Interviewer: Which surface of the target does this minibinder cover?

Designer: The target is a DUF5050 domain-containing protein from Eubacteriales, and the binder lies across several of its strands, the neighbouring loops and part of a helix. The structures are computed, and every change in binding we discuss is a prediction, with no measurement behind it.

Interviewer: The target sequence is MKRNAGCAVMIILGMLLAGCGNHTAAESTEMPEPDISSQEKNILMAAPADLGAIRQIHMENPSWEYYCAMEPASLAAPLKLTKLTQEANQITDTDDWFEKNNLSLNVEDSGKYGLGIPSDENGGKCRIQVVDGEKGEVFELDFSDFEYAGDFKQSEKEFVRQQIRYAQIKDHILYLSIGHLTYAESSPHNAYVAAVDLAEKKLLWKSQPLVSNAANFVIKGDVLLCGYGFTAEPDYIYQLDLGSGKVIDKTAVKSKADYLILKDNILYVRTYNTDYTFRIE

The starting binder, our first template, is MDWVDVAIALLGRQLRARIGDAEAVEAILAELRRRLEAADAADRRRRGRSRRFQFSFEVESPDGTVYTLHIAIRIDGNGTINIFRLRVNPRRLR

The two are predicted to dock like this:
């Protein structure tokens, strides 16, 4: 059949999603009407045409290892994660893992806001388009300065160019996971979570590096749960204080987290080679 | 925001920048909304999954220009819209 939930266009985002959408995801992809046009060559890329009509807002990349605009009065208490199960992946296809466990990506109330993530002409993702539904406006947050943190050689720029992996709005705050797509183990300036106030259009915080390279993250109360792993490094589930992005706890896992899903006070974590469940208290 | 509303807002912004004929743009967006809503209604599995949509269709404007559109998007399980393709090819019949 067709494509999973998806169509061939997934190529552009397959890596960023880690778990390519499926159809089974199946879903149904709507079938196109009979193709009347024979002008194909213009193909797999987002048109490079005319995004210039959208207001652009530059997101500074602070030079220190992590940044919080205001120091919090106190940090959130960590969630207690009690491991319930740990097994080598029994379900090879991630979409099947979602389906058989009846899982969905967690969704927060985004209020009046909506998100778009355009691909540039080279398939890169360094911009987030935000729809303000009350004003009928679209603006674009530009994270292209998150490409590197100053001390990389220019010749390494393409290896350390950071791209948006995942984004979610809660209320009026945009949270995003951003990092480079290569497996350059020597880069200490990679794999961040950041938060943006959409009303003020300003960066609120940027986490320390090396906390988030899973395909998603999840928010529970005042805690953001994300995962980081890389060859020859320890692999963790991290808990970040939602207000400041500071790490408040970590839990070791056997390999890189790919997905973290909260369902009914159970955290399901699929990693490269091991599936976990934890009770959250 | 409903994800169809988000998609229409994002695509509408790009189309208005490329097509000067506002009536053509509104006709294109109306047809796209109809297709997105129909596709969403047909999908019984809902949230939590990535869903991909491709549409190809034509819209004829009163001046005889026919716009052929090719649109490819993905809706992440959290509602985020990824736009992979938006092509508009005008062609005059007369």
């Amino acid at each position: 059949m067709k494509r999973n939930a998806g169509c061939a266009v997934m190529i552009i985002l397959g890596m960023l999603l880690a778990g390519c959408g499926n159809h089974t995801a199946a879903e149904s992809t709507e079938m196109p009407e009979p193709d009347i046009s024979s002008q194909e060559k213009n193909i797999l890329m987002a048109a490079p045409a005319d995004l210039g009509a959208i207001r652009q807002i530059h997101m500074e990349n602070p030079s220190w290892e992590y940044y919080c605009a205001m120091e919090p009065a106190s940090l959130a208490a960590p969630l207690k994660l009690t491991k319930l199960t740990q097994e080598a992946n029994q379900i090879t296809d991630t979409d099947d893992w979602f389906e058989k466990n009846n899982l969905s990506l967690n969704v927060e109330d985004s209020g009046k806001y909506g998100l778009g993530i355009p691909s540039d002409e080279n398939g890169g993702k360094c911009r987030i388009q935000v729809v303000d539904g009350e004003k009928g406006e679209v603006f674009e947050l530009d994270f292209s300065d998150f490409e590197y943190a100053g001390d990389f050689k220019q010749s390494e720029k393409e290896f350390v160019r950071q791209q948006i992996r995942y984004a979610q709005i809660k209320d009026h705050i945009l949270y995003l996971s951003i990092g480079h797509l290569t497996y350059a183990e020597s880069s200490p300036h990679n794999a961040y979570v950041a938060a943006v106030d959409l009303a003020e259009k300003k960066l609120l915080w940027k986490s320390q590096p090396l906390v988030s390279n899973a395909a998603n993250f999840v928010i529970k109360g005042d805690v953001l749960l994300c995962g980081y792993g890389f060859t020859a490094e320890p692999d963790y589930i991290y808990q970040l204080d939602l207000g400041s992005g500071k790490v408040i706890d970590k839990t070791a896992v056997k390999s890189k987290a790919d997905y973290l899903i909260l369902k009914d006070n159970i955290l399901y974590v699929r990693t490269y080679n091991t599936d976990y469940t934890f009770r959250i208290e | 925001m409903d994800w169809v509303d988000v998609a229409i807002a994002l695509l509408g912004r790009q189309l208005r920048a490329r097509i000067g004929d506002a009536e053509a743009v509104e006709a294109i967006l109306a047809e796209l909304r109809r297709r997105l809503e129909a596709a969403d209604a047909a999908d019984r599995r809902r949230r939590g999954r990535s869903r991909r949509f491709q549409f190809s269709f034509e819209v004829e404007s009163p001046d005889g220009t026919v716009y052929t559109l090719h649109i490819a998007i993905r809706i992440d399980g959290n509602g985020t819209i990824n736009i992979f393709r938006l092509r508009v090819n005008p062609r005059r019949l007369r």

The first step makes the substitutions A9→D and L10→T. What do those residues touch?

Designer: Both sit in the binder's first helix, A9 against target V131 and L10 against target Q129, V131 and V138. Predicted affinity is far lower, and the model cannot place the variant with confidence. A charge and a small polar side chain probably suit this valine patch poorly, though their effects cannot be separated.

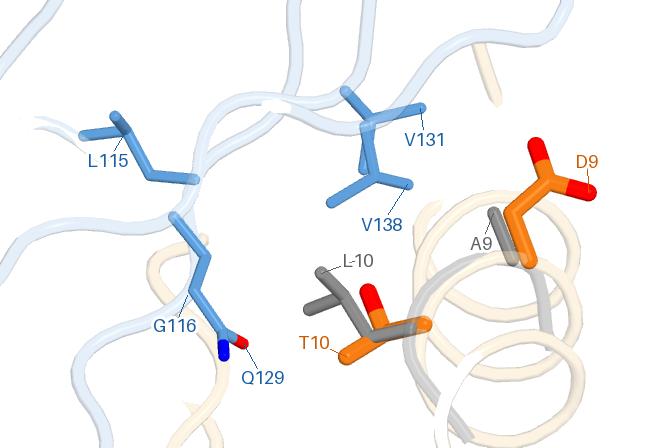
A9→D and L10→T, laid onto the earlier pose near target Q129, V131 and V138, with old side chains gray, new ones orange and target residues blue. Dashes in these pictures mark polar contacts in a single prediction; the text follows the consensus of the predictions, so the two can differ.

Interviewer: What about M1→R with S50→A?

Designer: Binder M1 hydrogen-bonds to target G111, backbone to backbone, and nestles against target K112, Y113, V131 and G133. Binder S50 has no lasting contact. By the model, the variant is less likely to bind. The binder moves, and neither new residue holds the target. Losing methionine's fit is the likelier cause.

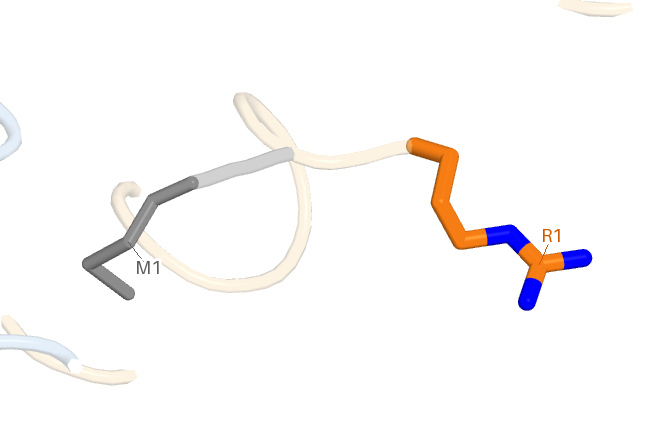
M1→R, with the old binder laid onto the new pose and no target residue close enough to draw.

Interviewer: And R45→Y with N78→W?

Designer: Both are in binder loops. R45 is free, while N78 rests against target Y166 and hydrogen-bonds to it and to the A167 backbone. Predicted affinity is about the same, so the template stays. Y45 is also free, and W78 only grazes target V107. The binder sits differently, which may offset the lost bonds.

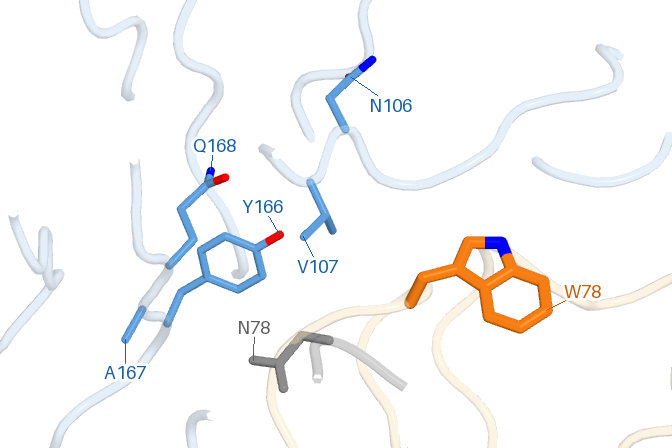
N78→W, with target V107, Y166, A167 and Q168.

Interviewer: What does N89→R do?

Designer: N89, in the binder's third strand, makes no regular contact with the target. The model finds binding about as likely as before. Despite some movement, arginine finds no partner either, and we keep asparagine.

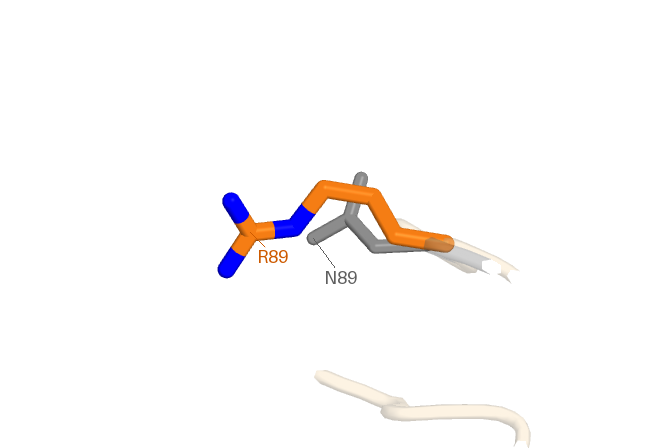
N89→R, with the old binder laid onto the new pose and no target residue in drawing range.

Interviewer: Next come R13→V and A17→H, in the first helix.

Designer: Binder R13 hydrogen-bonds to the backbone of target A53 and leans on I54, while binder A17 touches target D50. Predicted affinity is higher, and this becomes the template. In an adjusted pose, V13 meets target I54 and V138, and H17 has no stable contact. A compact nonpolar residue plausibly suits those hydrophobic neighbours, but neither substitution is tested alone.

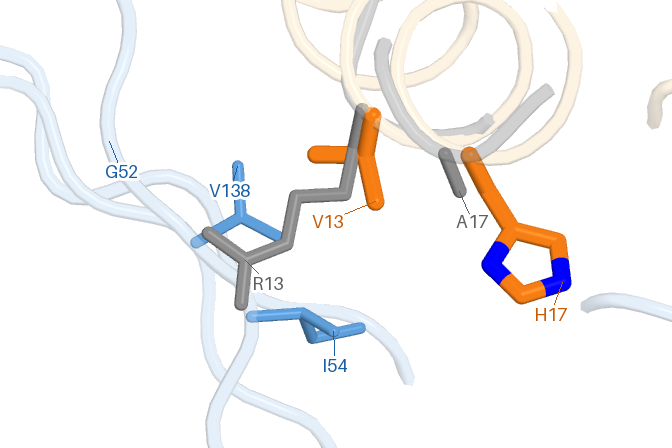
R13→V and A17→H near target G52, I54 and V138, with the old binder laid onto the new pose.

Interviewer: How does R46→W fare?

Designer: R46, in a binder loop, just brushes target M31. The variant is more likely to bind, by the model, and is carried forward. W46 itself only skims target D95. However, as the binder resettles, its R49 gains contact with target T94 and F98 and a hydrogen bond to Y259, while its T80 leaves target G116. The benefit may be indirect, through the placement of R49.

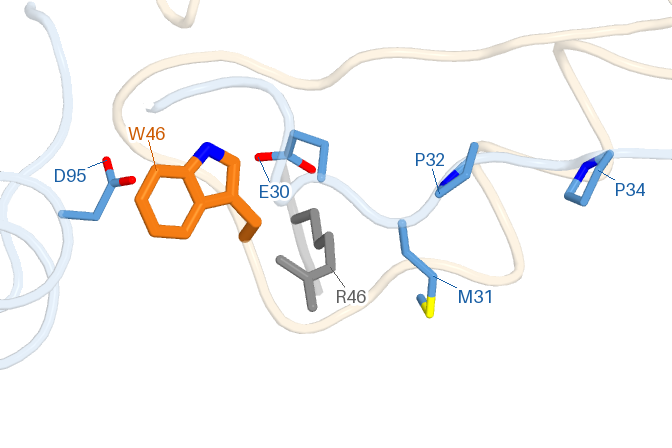
R46→W, with target M31, P32, P34 and D95.

Interviewer: And F84→E?

Designer: F84 is in the binder's third strand, with no sustained target contact. Predicted affinity is essentially unchanged. The binder moves somewhat, but glutamate engages nothing either, and the template stands.

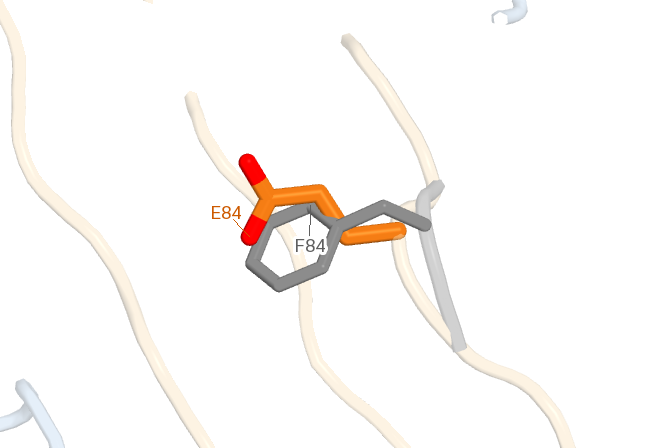
F84→E, with the old binder laid onto the new pose and no target residue near enough to show.

Interviewer: What happens with M1→W?

Designer: In the template, methionine bonds through its backbone to target G111 and fits among K112, Y113, V131 and G133. Predicted affinity is lower. Tryptophan, in a different pose, keeps only target V131 and G133. This single substitution suggests that a slender, flexible, uncharged side chain fits the site better than a broad ring.

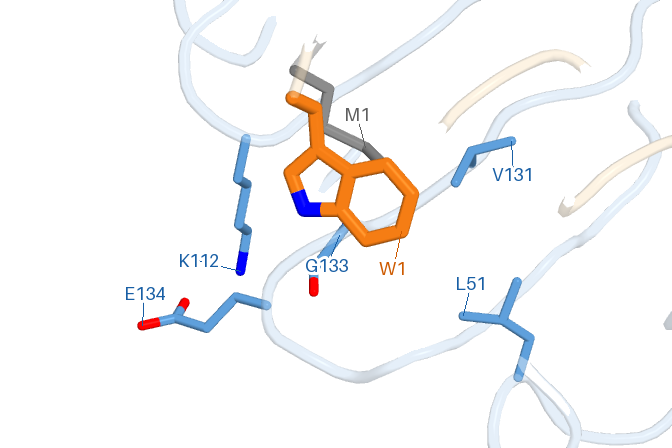
M1→W near target K112, V131 and G133, with the old binder laid onto the new pose.

Interviewer: Now take M1→Y, A27→Y, R35→N and R52→H together.

Designer: Besides M1 in that same site, binder A27 touches target M45, binder R35 is free, and binder R52 grazes target E30. The model rates this variant less likely to bind. The binder repositions, with Y1 touching target G133 and hydrogen-bonding to its backbone. Y27 has no partner, N35 meets target L13, and H52 meets target A8. Losing methionine's contacts fits the earlier results, but any of these substitutions could contribute.

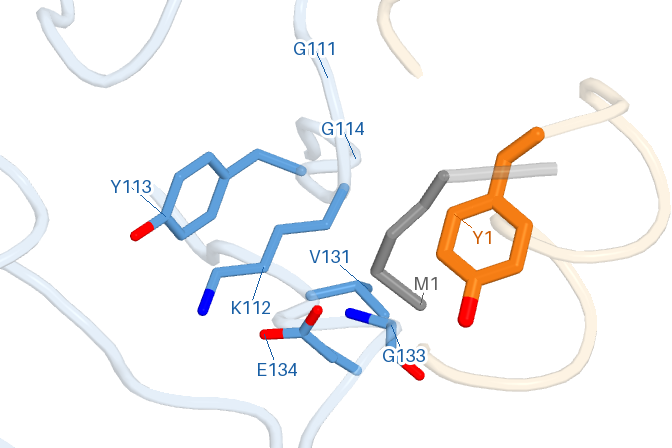
M1→Y, with target G111, K112, Y113, V131 and G133.

Interviewer: What about I81→V?

Designer: Binder I81, in the third strand, pairs its backbone with target L115 and I117. Predicted affinity holds about level, and isoleucine stays. Valine keeps those hydrogen bonds even in a different pose, probably because they belong to the main chain and both residues favor strands.

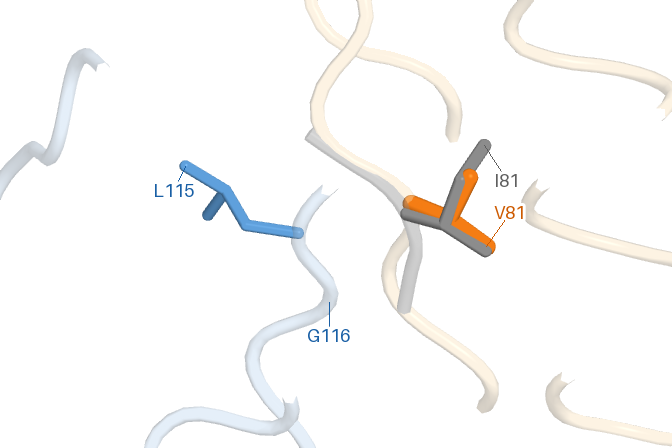
I81→V beside target L115 and G116, with the old binder laid onto the new pose.

Interviewer: And E26→K with F55→Y?

Designer: E26, in the binder's second helix, rests against target P48, while F55, in its first strand, has no persistent contact. The pair lowers predicted affinity. After some movement, K26 merely brushes target E40 and Y55 remains unengaged. These contacts do not clearly explain the drop.

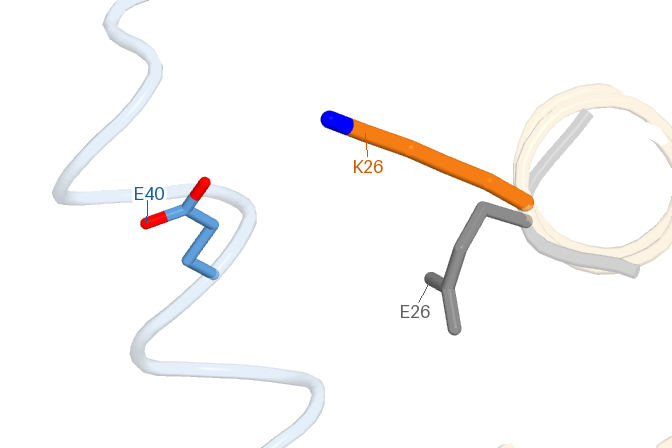
E26→K near target E40, with the old binder laid onto the new pose.

Interviewer: The next step combines V6→T, D43→Q, D76→R and F84→E.

Designer: Binder V6 lies against target G114, and the others have no regular contacts. By the model, the variant is more likely to bind, and it becomes the template. T6 touches target G114 and L115. R76, in the second strand, lies along target Y166 and hydrogen-bonds to the backbones of R165 and A215. Q43 and E84 remain free.

As the binder settles, its M1 adds a backbone hydrogen bond to target S110 and contact with G114. Binder G48 loses its backbone bond to target L105, and binder R74 is no longer near the like-charged target K125. Arginine's reach to backbone oxygens is a plausible contributor, but only F84→E has been tested alone, with little effect.

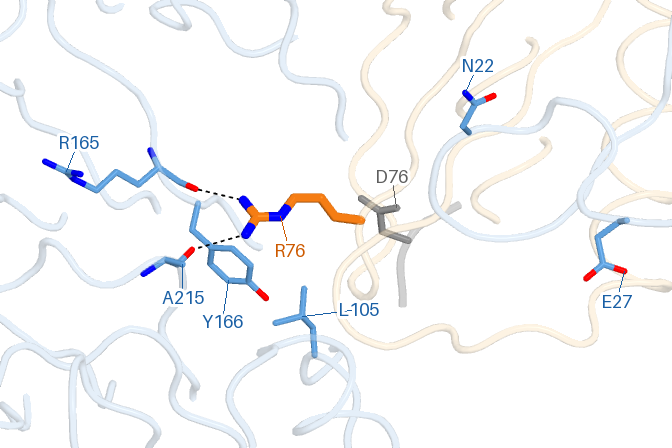
D76→R, with target R165, Y166 and A215.

Interviewer: What does R94→S change?

Designer: R94 ends the binder chain and has no lasting hold on the target. Predicted affinity is much as before, so arginine remains. The pose differs, but serine makes no dependable contact either.

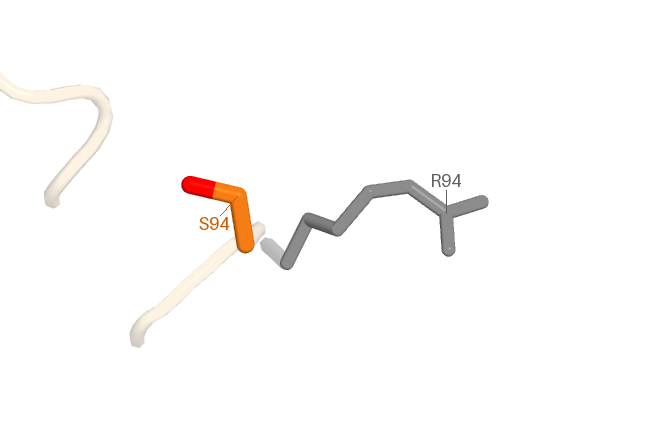
R94→S, with the old binder laid onto the new pose and no target residue close enough to appear.

Interviewer: And T80→K?

Designer: T80, in the binder's third strand, sits against target L115 and I117. This variant is far less likely to bind, by the model. In a changed pose, lysine still touches both, reaches target Y166 and A167, and hydrogen-bonds to the A167 backbone. The added contacts do not account for the loss. A long, charged side chain may be costly beside those hydrophobic residues, where a short, branched one fits.

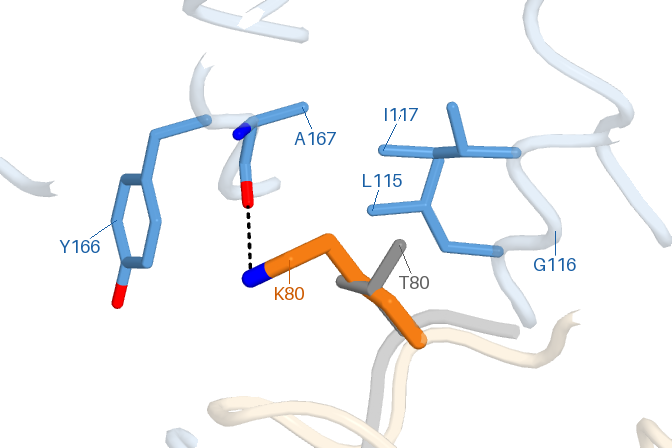
T80→K, with target L115, I117, Y166 and A167.

Interviewer: How about A42→D with I81→L?

Designer: A42, in the binder's second helix, is free of the target, and I81 makes the backbone pairing with target L115 and I117. Predicted affinity is lower. L81 retains the pairing and D42 finds no partner, but the binder slides and its T6 loses target L115. Leucine may support the strand less well than isoleucine or valine, or aspartate may disturb the helix.

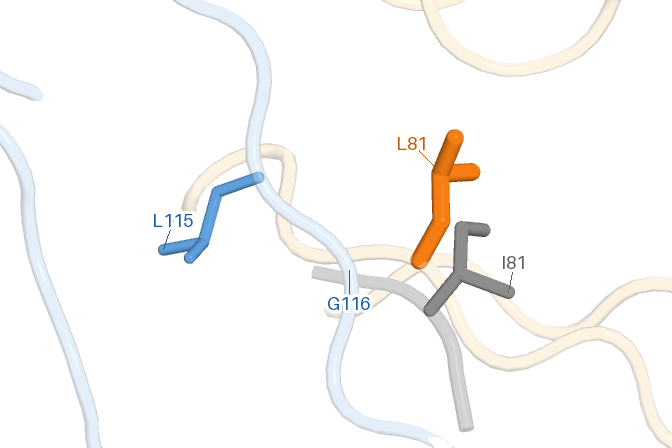
I81→L, with target L115 and G116.

Interviewer: And I81→V with R87→N?

Designer: I81 provides that same pairing, while R87, further along the binder strand, has no stable contact. The model sees no real change in the likelihood of binding, and the template stays. Through a shift in position, valine again preserves the backbone bonds, and N87 remains free.

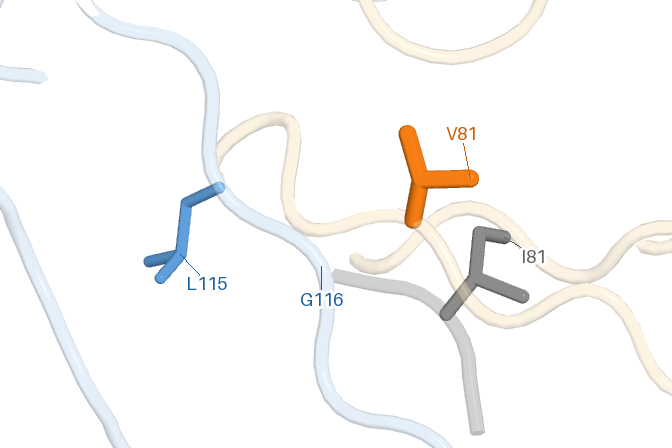
I81→V, with target L115 and G116.

Interviewer: What about R45→S, G48→F, F57→L and G77→N?

Designer: Binder R45 and F57 have no regular target contacts. In the binder's loops, G48 skims target F98, L103 and L105, and G77 skims target L105 and V107. Predicted affinity comes out lower. F48 now meets target D95, N77 keeps the same faint contacts, and S45 and L57 are free. The binder moves, parting its T6 from target L115. The loops may need glycine's flexibility, though no single substitution can be blamed.

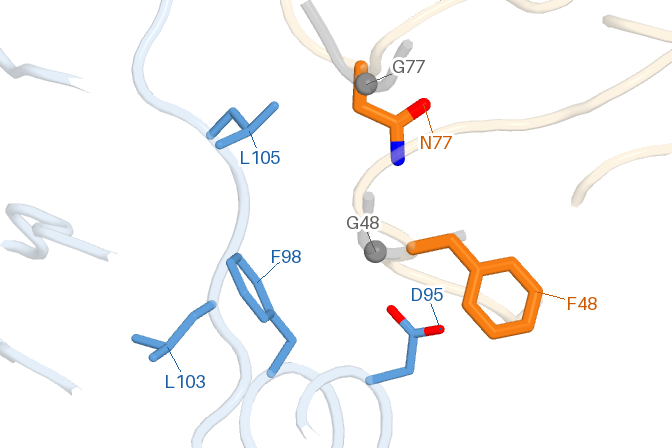
G48→F and G77→N, with target D95, F98, L103 and L105.

Interviewer: Which design is best overall?

Designer: The template carrying V6→T, R13→V, A17→H, D43→Q, R46→W, D76→R and F84→E. Its predicted affinity is far higher than the starting binder's, and its interface is modelled with confidence.

Its sequence is MDWVDTAIALLGVQLRHRIGDAEAVEAILAELRRRLEAADAAQRRWRGRSRRFQFSFEVESPDGTVYTLHIAIRIRGNGTINIERLRVNPRRLR

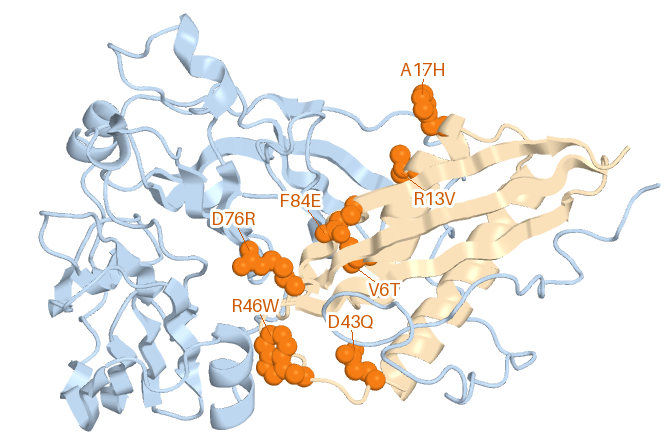
The whole final complex, with the target pale blue, the binder pale orange and side chains that differ from the start as orange spheres.

Interviewer: So what does this target want from a binder?

Designer: The predictions favor methionine at binder position 1, beside target G111 to G114, and nonpolar residues at 9, 10 and 13 over target V131 and V138, with T6 nearby. They favor a short side chain at 80 and isoleucine or valine at 81, on the strand that pairs with target L115 and I117.

Polar contacts complete the modelled interface. Binder R49, near W46, forms a salt bridge with target D95 and a hydrogen bond to Y259. Binder R76 bonds to the target backbone at R165 and A215, and N78 bonds to target Y166, A167 and Q168, although N78 appears replaceable in an earlier template.

The predictions argue against large rings or arginine at binder position 1, a charged and polar pair at 9 and 10, and lysine at 80, even when the new side chain offers extra contacts.